Engineer: The target is the ribosome hibernation promoting factor from Coxiella: MHIQMTGQGVDISPALRELTEKKLHRIQPCRDEISNIHIIFHINKLKKIVDANVKLPGSTINAQAESDDMYKTVDLLMHKLETQLSKYKAKKGDHR

The starting binder is an antibody Fv: VH: QITLKESGPTLVKPTQTLTLTCTVSGFSVKDFDVHWIRQPPGKALEWLGVIEYDGDKNYNAAFMSRLTITKDNSKNQVVLTMNNMDPVDTATYYCARAFPGQAYLDYWGQGTLVTVSS VL: DIQMTQSPSSLSASVGDRVTITCKASQDVSDKLAWYQQKPGKAPKLLIYDAYYRETGVPDRFSGSGYGTDFTFTISSLQPEDIATYFCQQGYSTTFTFGQGTKLEIK

Computed backbone of the complex, before any changes:
């Protein structure tokens, strides 16, 4: 799993980078199938936004979360990613 | 290496003010939250409060009338001040680190025992 | 405040035994539950965070489970170095609260 992080108009603090890496490495659904994850941090007015792009064999999963706090947004994003990856795994198993 | 170290007086008389300093290394207090916790001898841990990376604070309601937490980002230090000490405040005092907004304390100081007696 | 109640308050087991400690919250704390090990005269050490996940460097014999109000901490095969007091802690509310601890001894 290769992790890339980009700040669009925001700095990525050492704490934000370390926490995001820690949470991404604990994701279980499809862990061995994920080749690349790109995380984008940005702000729109007071909204703290995190986008994720997850590369899988023959597929890409995109997720977004937002809140009033960037660290809270990371937690929200992780829940969305785990849910979407679980759904991907279930559908892949059905078509095998 | 991430470390936190509590320093200050180990003996305080009743009614006096306790001041403890947490000096950290391996991370910056401008980036992480720092919590204060105490443990009376043989008893459970008690959370006292937190100063967050951005300077916001939250105190345990039981202590909030006599508790102040401040920090100096340039010195990498967090300071606990507790007024009107009483013998029941005898405890080991710890500072501990958390990622902003997280529900757990990943690194703790060694603690300092503060005895409150005449 | 959210109260955390641990069971048992103390327990004695043999090396190789499976050990289970439970923690009950007075209110729903979601997955915001941590487990700590504390050896005599030492600071607590984080073992499990967010109810399930081992902290870096923690052996895989330590595990956690639960959600909401009922949580379980397990040592799959007790080792001599696991003698300690174990605490749960909720961080769901703005005030963190700890369980009263479980003292673990070796027979």
């Amino acid at each position: 799993m290769h992790i890339q992080m980009t700040g669009q108009g925001v700095d990525i603090s050492p704490a934000l980078r370390e926490l995001t890496e820690k949470k991404l490495h604990r994701i279980q659904p499809c862990r061995d199938e994920i080749s690349n994850i790109h995380i984008i941090f940005h702000i729109n007015k007071l909204k703290k936004i995190v986008d994720a792009n997850v590369k899988l064999p023959g597929s890409t999963i995109n997720a977004q979360a937002e809140s009033d706090d960037m660290y809270k947004t990371v937690d929200l994003l992780m829940h969305k990613l785990e849910t979407q990856l679980s759904k991907y795994k279930a559908k892949k198993g059905d078509h095998r | 290496q991430i470390t936190l170290k509590e320093s200050g007086p180990t003996l305080v008389k009743p009614t006096q003010t306790l001041t403890l300093t947490c000096t950290v290394s391996g991370f910056s207090v401008k980036d992480f939250d720092v919590h204060w916790i105490r443990q009376p001898p043989g008893k459970a841990l008690e959370w006292l409060g937190v100063i967050e990376y951005d300077g916001d604070k939250n105190y345990n309601a039981a202590f909030m009338s006599r508790l102040t937490i401040t920090k100096d980002n340039s010195k990498n230090q967090v300071v606990l001040t507790m007024n009107n000490m009483d013998p029941v405040d005898t405890a080991t005092y710890y500072c501990a680190r958390a990622f902003p907004g997280q529900a757990y304390l990943d690194y703790w100081g060694q603690g300092t025992l503060v005895t409150v007696s005449s | 405040d959210i109260q955390m109640t641990q069971s048992p308050s103390s327990l004695s087991a043999s090396v190789g035994d499976r050990v289970t400690i439970t923690c009950k919250a007075s209110q729903d704390v979601s997955d915001k539950l941590a487990w700590y090990q504390q050896k005599p005269g030492k600071a607590p050490k984080l073992l499990i965070y967010d109810a399930y996940y081992r902290e870096t460097g923690v052996p895989d014999r330590f595990s956690g489970s639960g959600y909401g109000t009922d949580f379980t901490f397990t040592i799959s095969s007790l080792q001599p170095e696991d003698i300690a007091t174990y605490f749960c802690q909720q961080g769901y509310s703005t005030t963190f609260t700890f369980g009263q601890g479980t003292k673990l001894e070796i027979k």

Where do they meet?

Analyst: On a largely helical surface of the target. Binder residues carry H: or L: for the heavy or light chain and are numbered sequentially along each, while target residues have no prefix. In CDR-H1, H:Asp31 and H:Phe32 rest on Pro14 and Ala15. CDR-H3 reaches Glu18, Leu19, Lys23, Tyr71 and Asp75, and CDR-L2 faces the basic trio Lys22, Lys23 and Arg26. All structures and binding effects here are computed, with none tested experimentally.

Engineer: With the start as the baseline, I'm tempted to drop H:p.Gly101Asn/L:p.Asp50Phe from the panel. Would I miss a better binder?

Analyst: No, drop it; predicted binding declines sharply. In the baseline, L:Asp50 of CDR-L2 forms salt bridges with Lys23 and Arg26, while H:Gly101 of CDR-H3 has no consistent contact. The variant cannot be placed reliably on the target. Phenylalanine cannot supply those charge pairs, a plausible cause, though either swap could contribute.

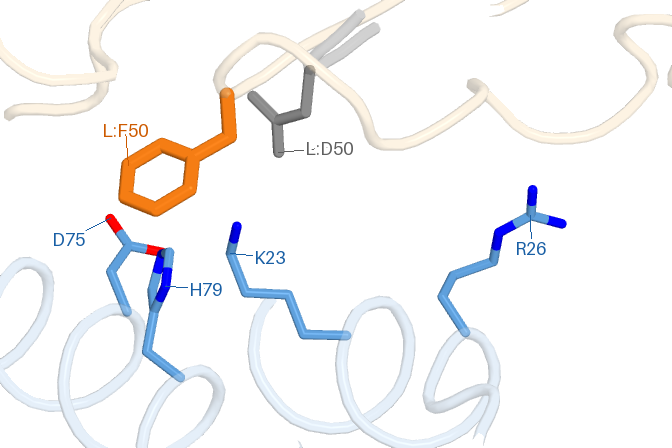
L:p.Asp50Phe beside Lys23, Arg26 and Asp75, with the old side chain gray, the new one orange and target residues blue. The close-ups each come from a single predicted structure, whose polar contacts are dashed; the text follows the consensus of the predictions, so the two can differ.

Engineer: Would L:p.Asp50Tyr alone bind less well than the baseline?

Analyst: Yes, far less well in the prediction, and no dependable binding pose emerges. Tyrosine can hydrogen-bond, but it is bulky and neutral. I infer that the spot beside Lys23 and Arg26 suits a compact, negatively charged side chain.

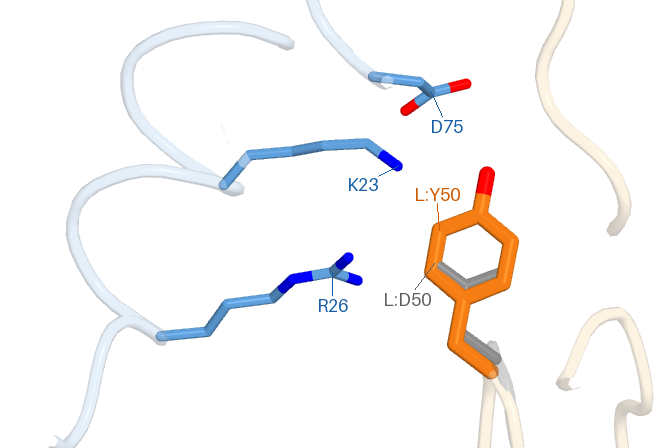
L:p.Asp50Tyr overlaid on the baseline pose, with Lys23, Arg26 and Asp75.

Engineer: Is L:p.Glu55Leu better, worse or the same for binding?

Analyst: Much worse, as modeled. L:Glu55, also in CDR-L2, makes a salt bridge with Lys22, and with leucine the binder's placement becomes uncertain. A hydrocarbon side chain offers the lysine's charge no partner, which probably explains the loss.

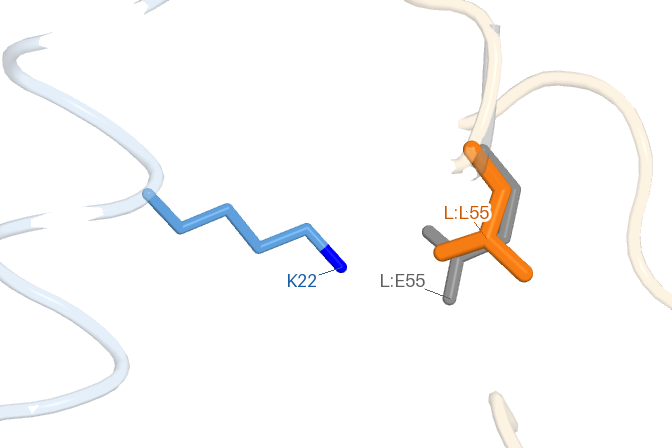
L:p.Glu55Leu overlaid on the baseline pose, with Lys22.

Engineer: Say whether L:p.Tyr53Asp raises binding.

Analyst: It doesn't; predicted binding is about flat. This CDR-L2 tyrosine lies against Arg26, and aspartate replaces that packing with a salt bridge. Meanwhile L:Arg54 ends up near Arg26, positive against positive. The new attraction may be offset by that repulsion and the lost packing, and the baseline keeps its tyrosine.

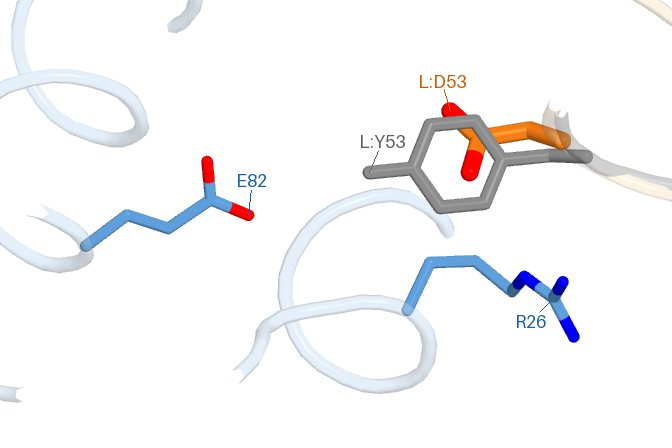
L:p.Tyr53Asp with Arg26 and Glu82.

Engineer: Does the antibody bind better with H:p.Phe32Val/L:p.Tyr53Thr?

Analyst: No, it is expected to bind far worse. The rings that cover Ala15 and Arg26 both become short, branched side chains, and the variant has no trustworthy pose from which to read new contacts. Lost packing is a reasonable guess, but I can't divide it between the swaps.

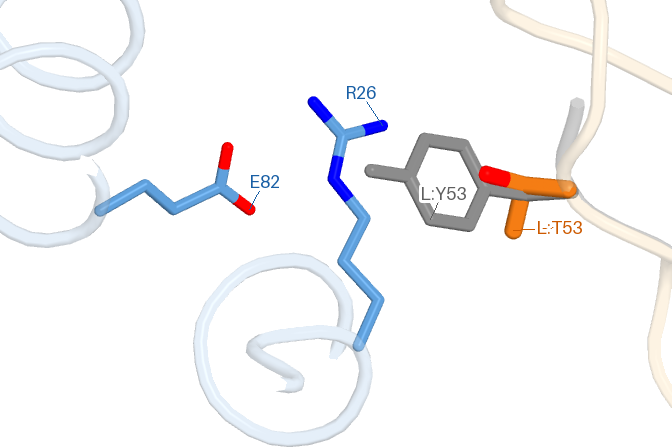
L:p.Tyr53Thr overlaid on the baseline pose, with Arg26 and Glu82.

Engineer: If I drop H:p.Tyr104Trp, do I miss a better binder?

Analyst: Yes, keep it; it is predicted to bind better. The CDR-H3 tyrosine only grazes Leu19 and Lys22, whereas tryptophan packs against both. Its larger ring probably fits the leucine and the lysine's hydrocarbon stem more fully. The gain comes even though H:Tyr53 of CDR-H2 loses contact with Tyr71. This variant becomes the baseline.

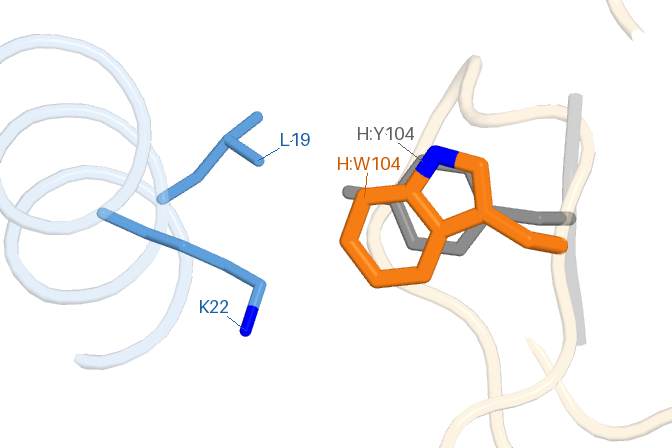
H:p.Tyr104Trp with Leu19 and Lys22.

Engineer: Would H:p.Phe32Met/H:p.Gln102Val bind less well than that baseline?

Analyst: Yes, the computed drop is large, and the pose is unresolved. H:Gln102 in CDR-H3 normally leans on Leu19 and hydrogen-bonds to Lys23 and Asp75. Valine's side chain cannot make those bonds, and methionine removes the ring over Ala15. Either loss could matter.

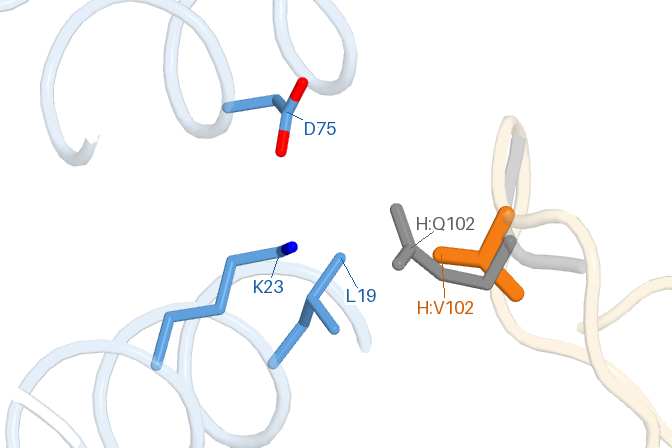
H:p.Gln102Val with Leu19, Lys23 and Asp75.

Engineer: Is H:p.Phe32His/L:p.Tyr49Leu better, worse or the same as the baseline?

Analyst: Worse, by prediction. Histidine still sits on Ala15, as phenylalanine does. The framework residue L:Tyr49 packs against Lys22, but leucine only brushes Lys22 and Arg26. That looser fit may be the cost, although histidine's greater polarity could also count against it.

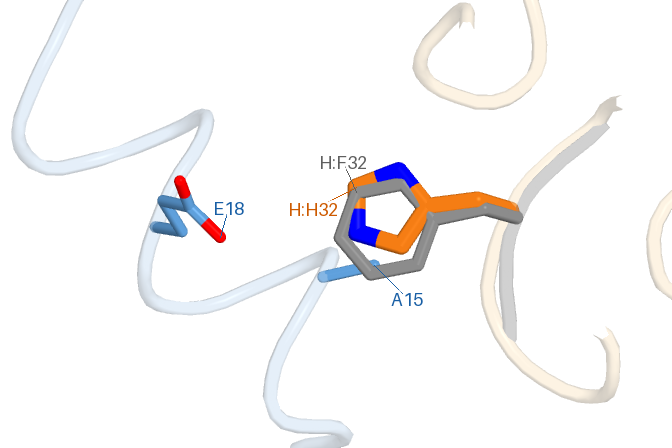
H:p.Phe32His with Ala15 and Glu18.

Engineer: Say whether H:p.Arg97Asn raises binding.

Analyst: It doesn't; it lowers modeled binding greatly and leaves no reliable pose. H:Arg97 in CDR-H3 forms a salt bridge with Glu18 in the starting design but hardly reaches it in this baseline, so that contact alone doesn't explain the size of the loss. Arginine may also balance nearby charge or support the loop.

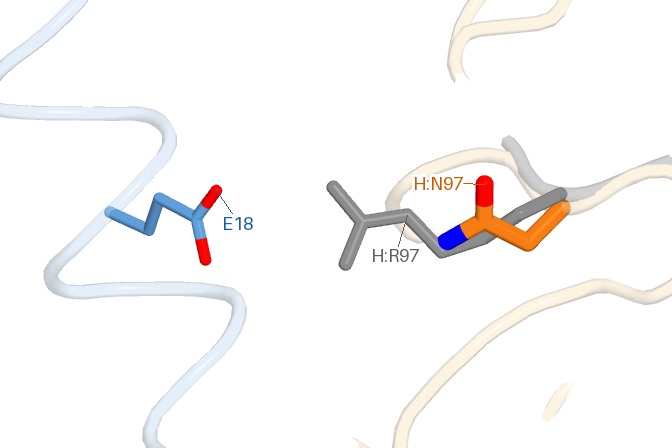
H:p.Arg97Asn overlaid on the baseline pose, with Glu18.

Engineer: I'm tempted to leave out H:p.Gly101Ser. Would that mean missing a better binder?

Analyst: Yes, keep it; predicted binding improves. Where glycine has no lasting contact, serine hydrogen-bonds to Asp69 in a target loop and rests against Lys72. A small hydroxyl side chain seems well suited to this polar spot. Elsewhere, L:Lys32 of CDR-L1 gains a salt bridge with Asp75 and L:Tyr53 a hydrogen bond to Glu82, although L:Asp50 now lies near the like-charged Asp75. The serine joins H:Trp104 in the baseline.

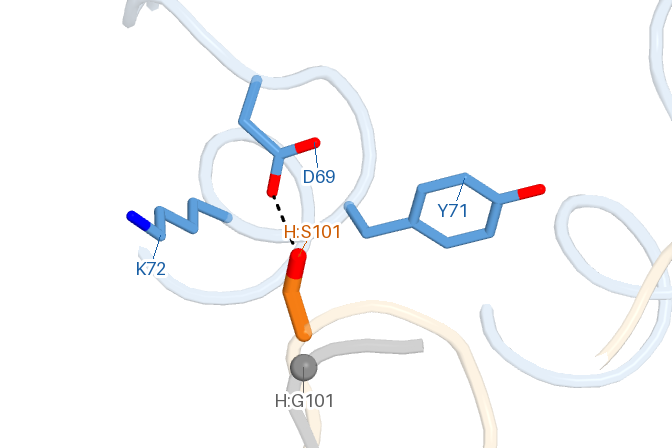
H:p.Gly101Ser with Asp69, Tyr71 and Lys72.

Engineer: Would H:p.Arg97Asn/H:p.Pro100Leu bind less well than the updated baseline?

Analyst: Yes, far less well as computed, with no convincing placement. In this baseline H:Arg97 pairs with Glu18, and H:Pro100 of CDR-H3 lies on Tyr71. Asparagine removes the charge, and leucine frees a backbone that proline constrains. Since the asparagine swap does badly alone on the previous baseline, this says little about leucine.

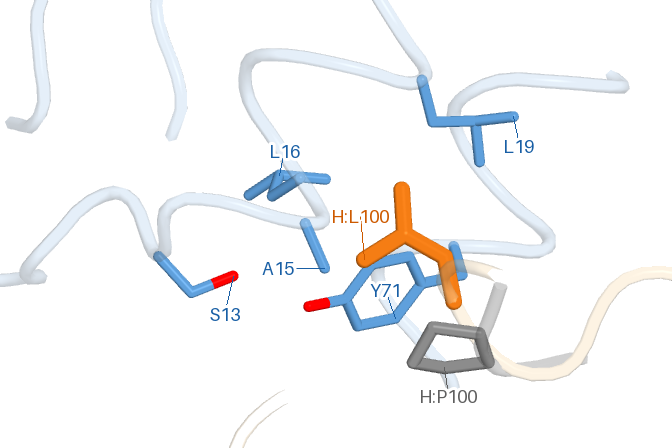
H:p.Pro100Leu overlaid on the baseline pose, with Ala15, Leu16, Leu19 and Tyr71.

Engineer: Is H:p.Glu52Lys/L:p.Phe96Trp better, worse or the same?

Analyst: Better, according to the prediction. Position H:52 is in CDR-H2 and L:96 in CDR-L3, and neither touches the target consistently before or after, so contacts don't explain the gain. The charge reversal or the larger ring might act indirectly, perhaps on loop shape. Both enter the baseline, with neither credited alone.

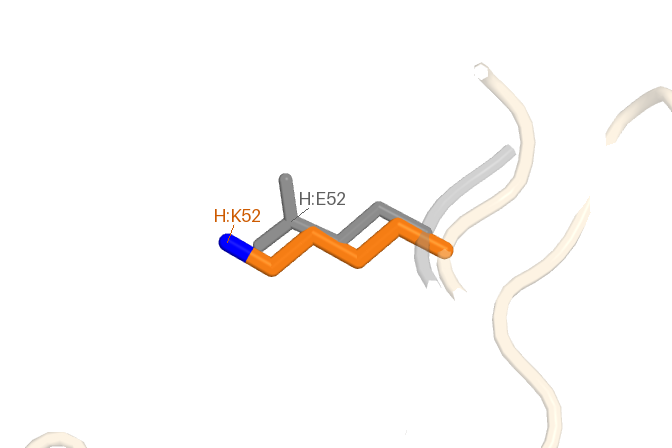
H:p.Glu52Lys, with no target residue near enough to be drawn.

Engineer: Say whether L:p.Glu55Trp raises binding.

Analyst: It doesn't; expected binding falls. Tryptophan packs against Lys22 in place of the salt bridge, and both H:Trp104 and L:Tyr49 lose their packing on that lysine. Together with the leucine result, this suggests that hydrophobic contact is a poor substitute for negative charge here.

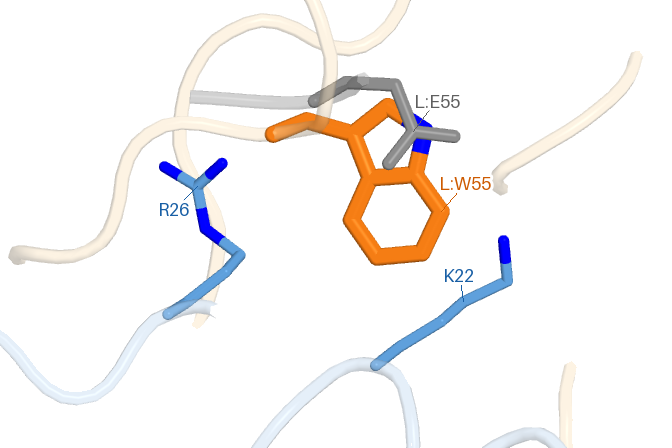
L:p.Glu55Trp with Lys22 and Arg26.

Engineer: Does the antibody bind better with H:p.Pro100Tyr/L:p.Asp50Trp?

Analyst: No, the prediction is far worse, and the pose is too uncertain to assign contacts. The swaps remove the proline on Tyr71 and the salt bridge with Lys23. Any relief of repulsion near Asp75 apparently fails to compensate. This fits the other aromatic swaps at L:50, though the tyrosine may share the blame.

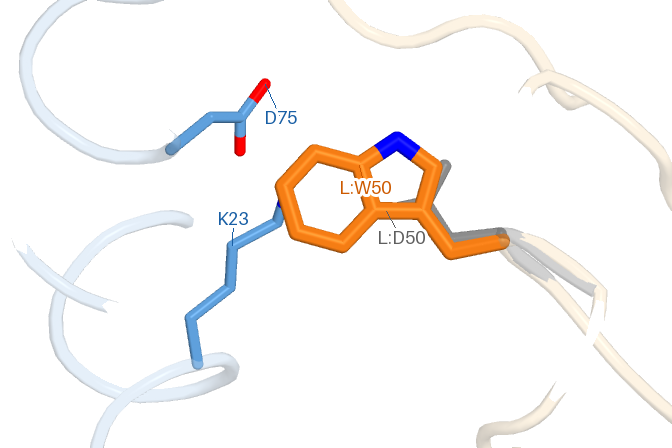
L:p.Asp50Trp overlaid on the baseline pose, with Lys23 and Asp75.

Engineer: Would dropping H:p.Asp31Trp/H:p.Pro100Met mean missing a better binder?

Analyst: No, drop it; modeled binding declines steeply. Tryptophan keeps the Pro14 contact and adds Ser13, and methionine still lies on Tyr71, so the contacts don't account for the decline. Losing proline's rigidity or aspartate's charge might, but neither is tested alone.

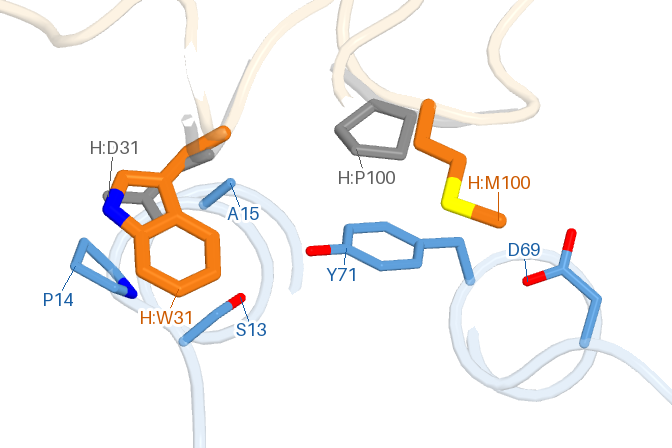
H:p.Asp31Trp/H:p.Pro100Met with Ser13, Pro14, Ala15, Asp69 and Tyr71.

Engineer: Which design comes out best overall?

Analyst: The one carrying H:p.Glu52Lys/H:p.Gly101Ser/H:p.Tyr104Trp/L:p.Phe96Trp. It is predicted to bind far better than the start, with a confidently modeled interface. Its sequence is: VH: QITLKESGPTLVKPTQTLTLTCTVSGFSVKDFDVHWIRQPPGKALEWLGVIKYDGDKNYNAAFMSRLTITKDNSKNQVVLTMNNMDPVDTATYYCARAFPSQAWLDYWGQGTLVTVSS VL: DIQMTQSPSSLSASVGDRVTITCKASQDVSDKLAWYQQKPGKAPKLLIYDAYYRETGVPDRFSGSGYGTDFTFTISSLQPEDIATYFCQQGYSTTWTFGQGTKLEIK

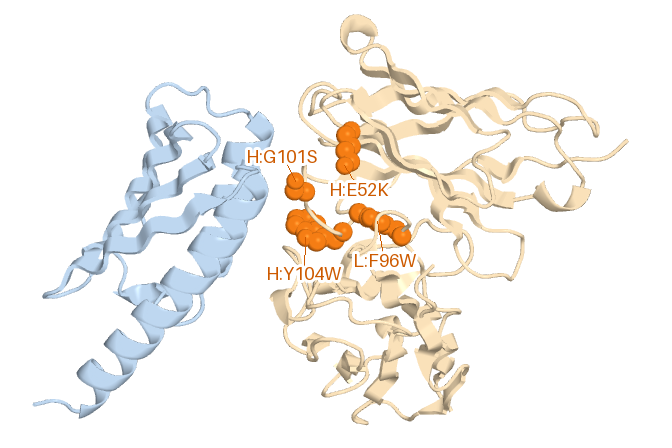
The whole final complex, with the target pale blue, the binder pale orange and side chains that differ from the start as orange spheres.

Engineer: What does this target want from a binder?

Analyst: The predictions favor matched charges: acids at L:50 and L:55 for Lys23 and Lys22, and arginine at H:97 near Glu18. In CDR-H3 they favor tryptophan at H:104 over Leu19 and Lys22, and a small hydrogen-bond donor, serine, at H:101 by Asp69. H:Lys52 and L:Trp96 are favored as a pair, for unclear reasons.

On the less direct evidence of paired swaps, they also favor keeping H:Phe32 on Ala15, H:Pro100 on Tyr71, the polar H:Gln102 between Lys23 and Asp75, and the L:Tyr49 ring against Lys22. They argue against trading the light chain's two acids for hydrophobic or aromatic bulk, and against assuming that any new salt bridge helps, since aspartate at L:53 pairs with Arg26 for no predicted gain.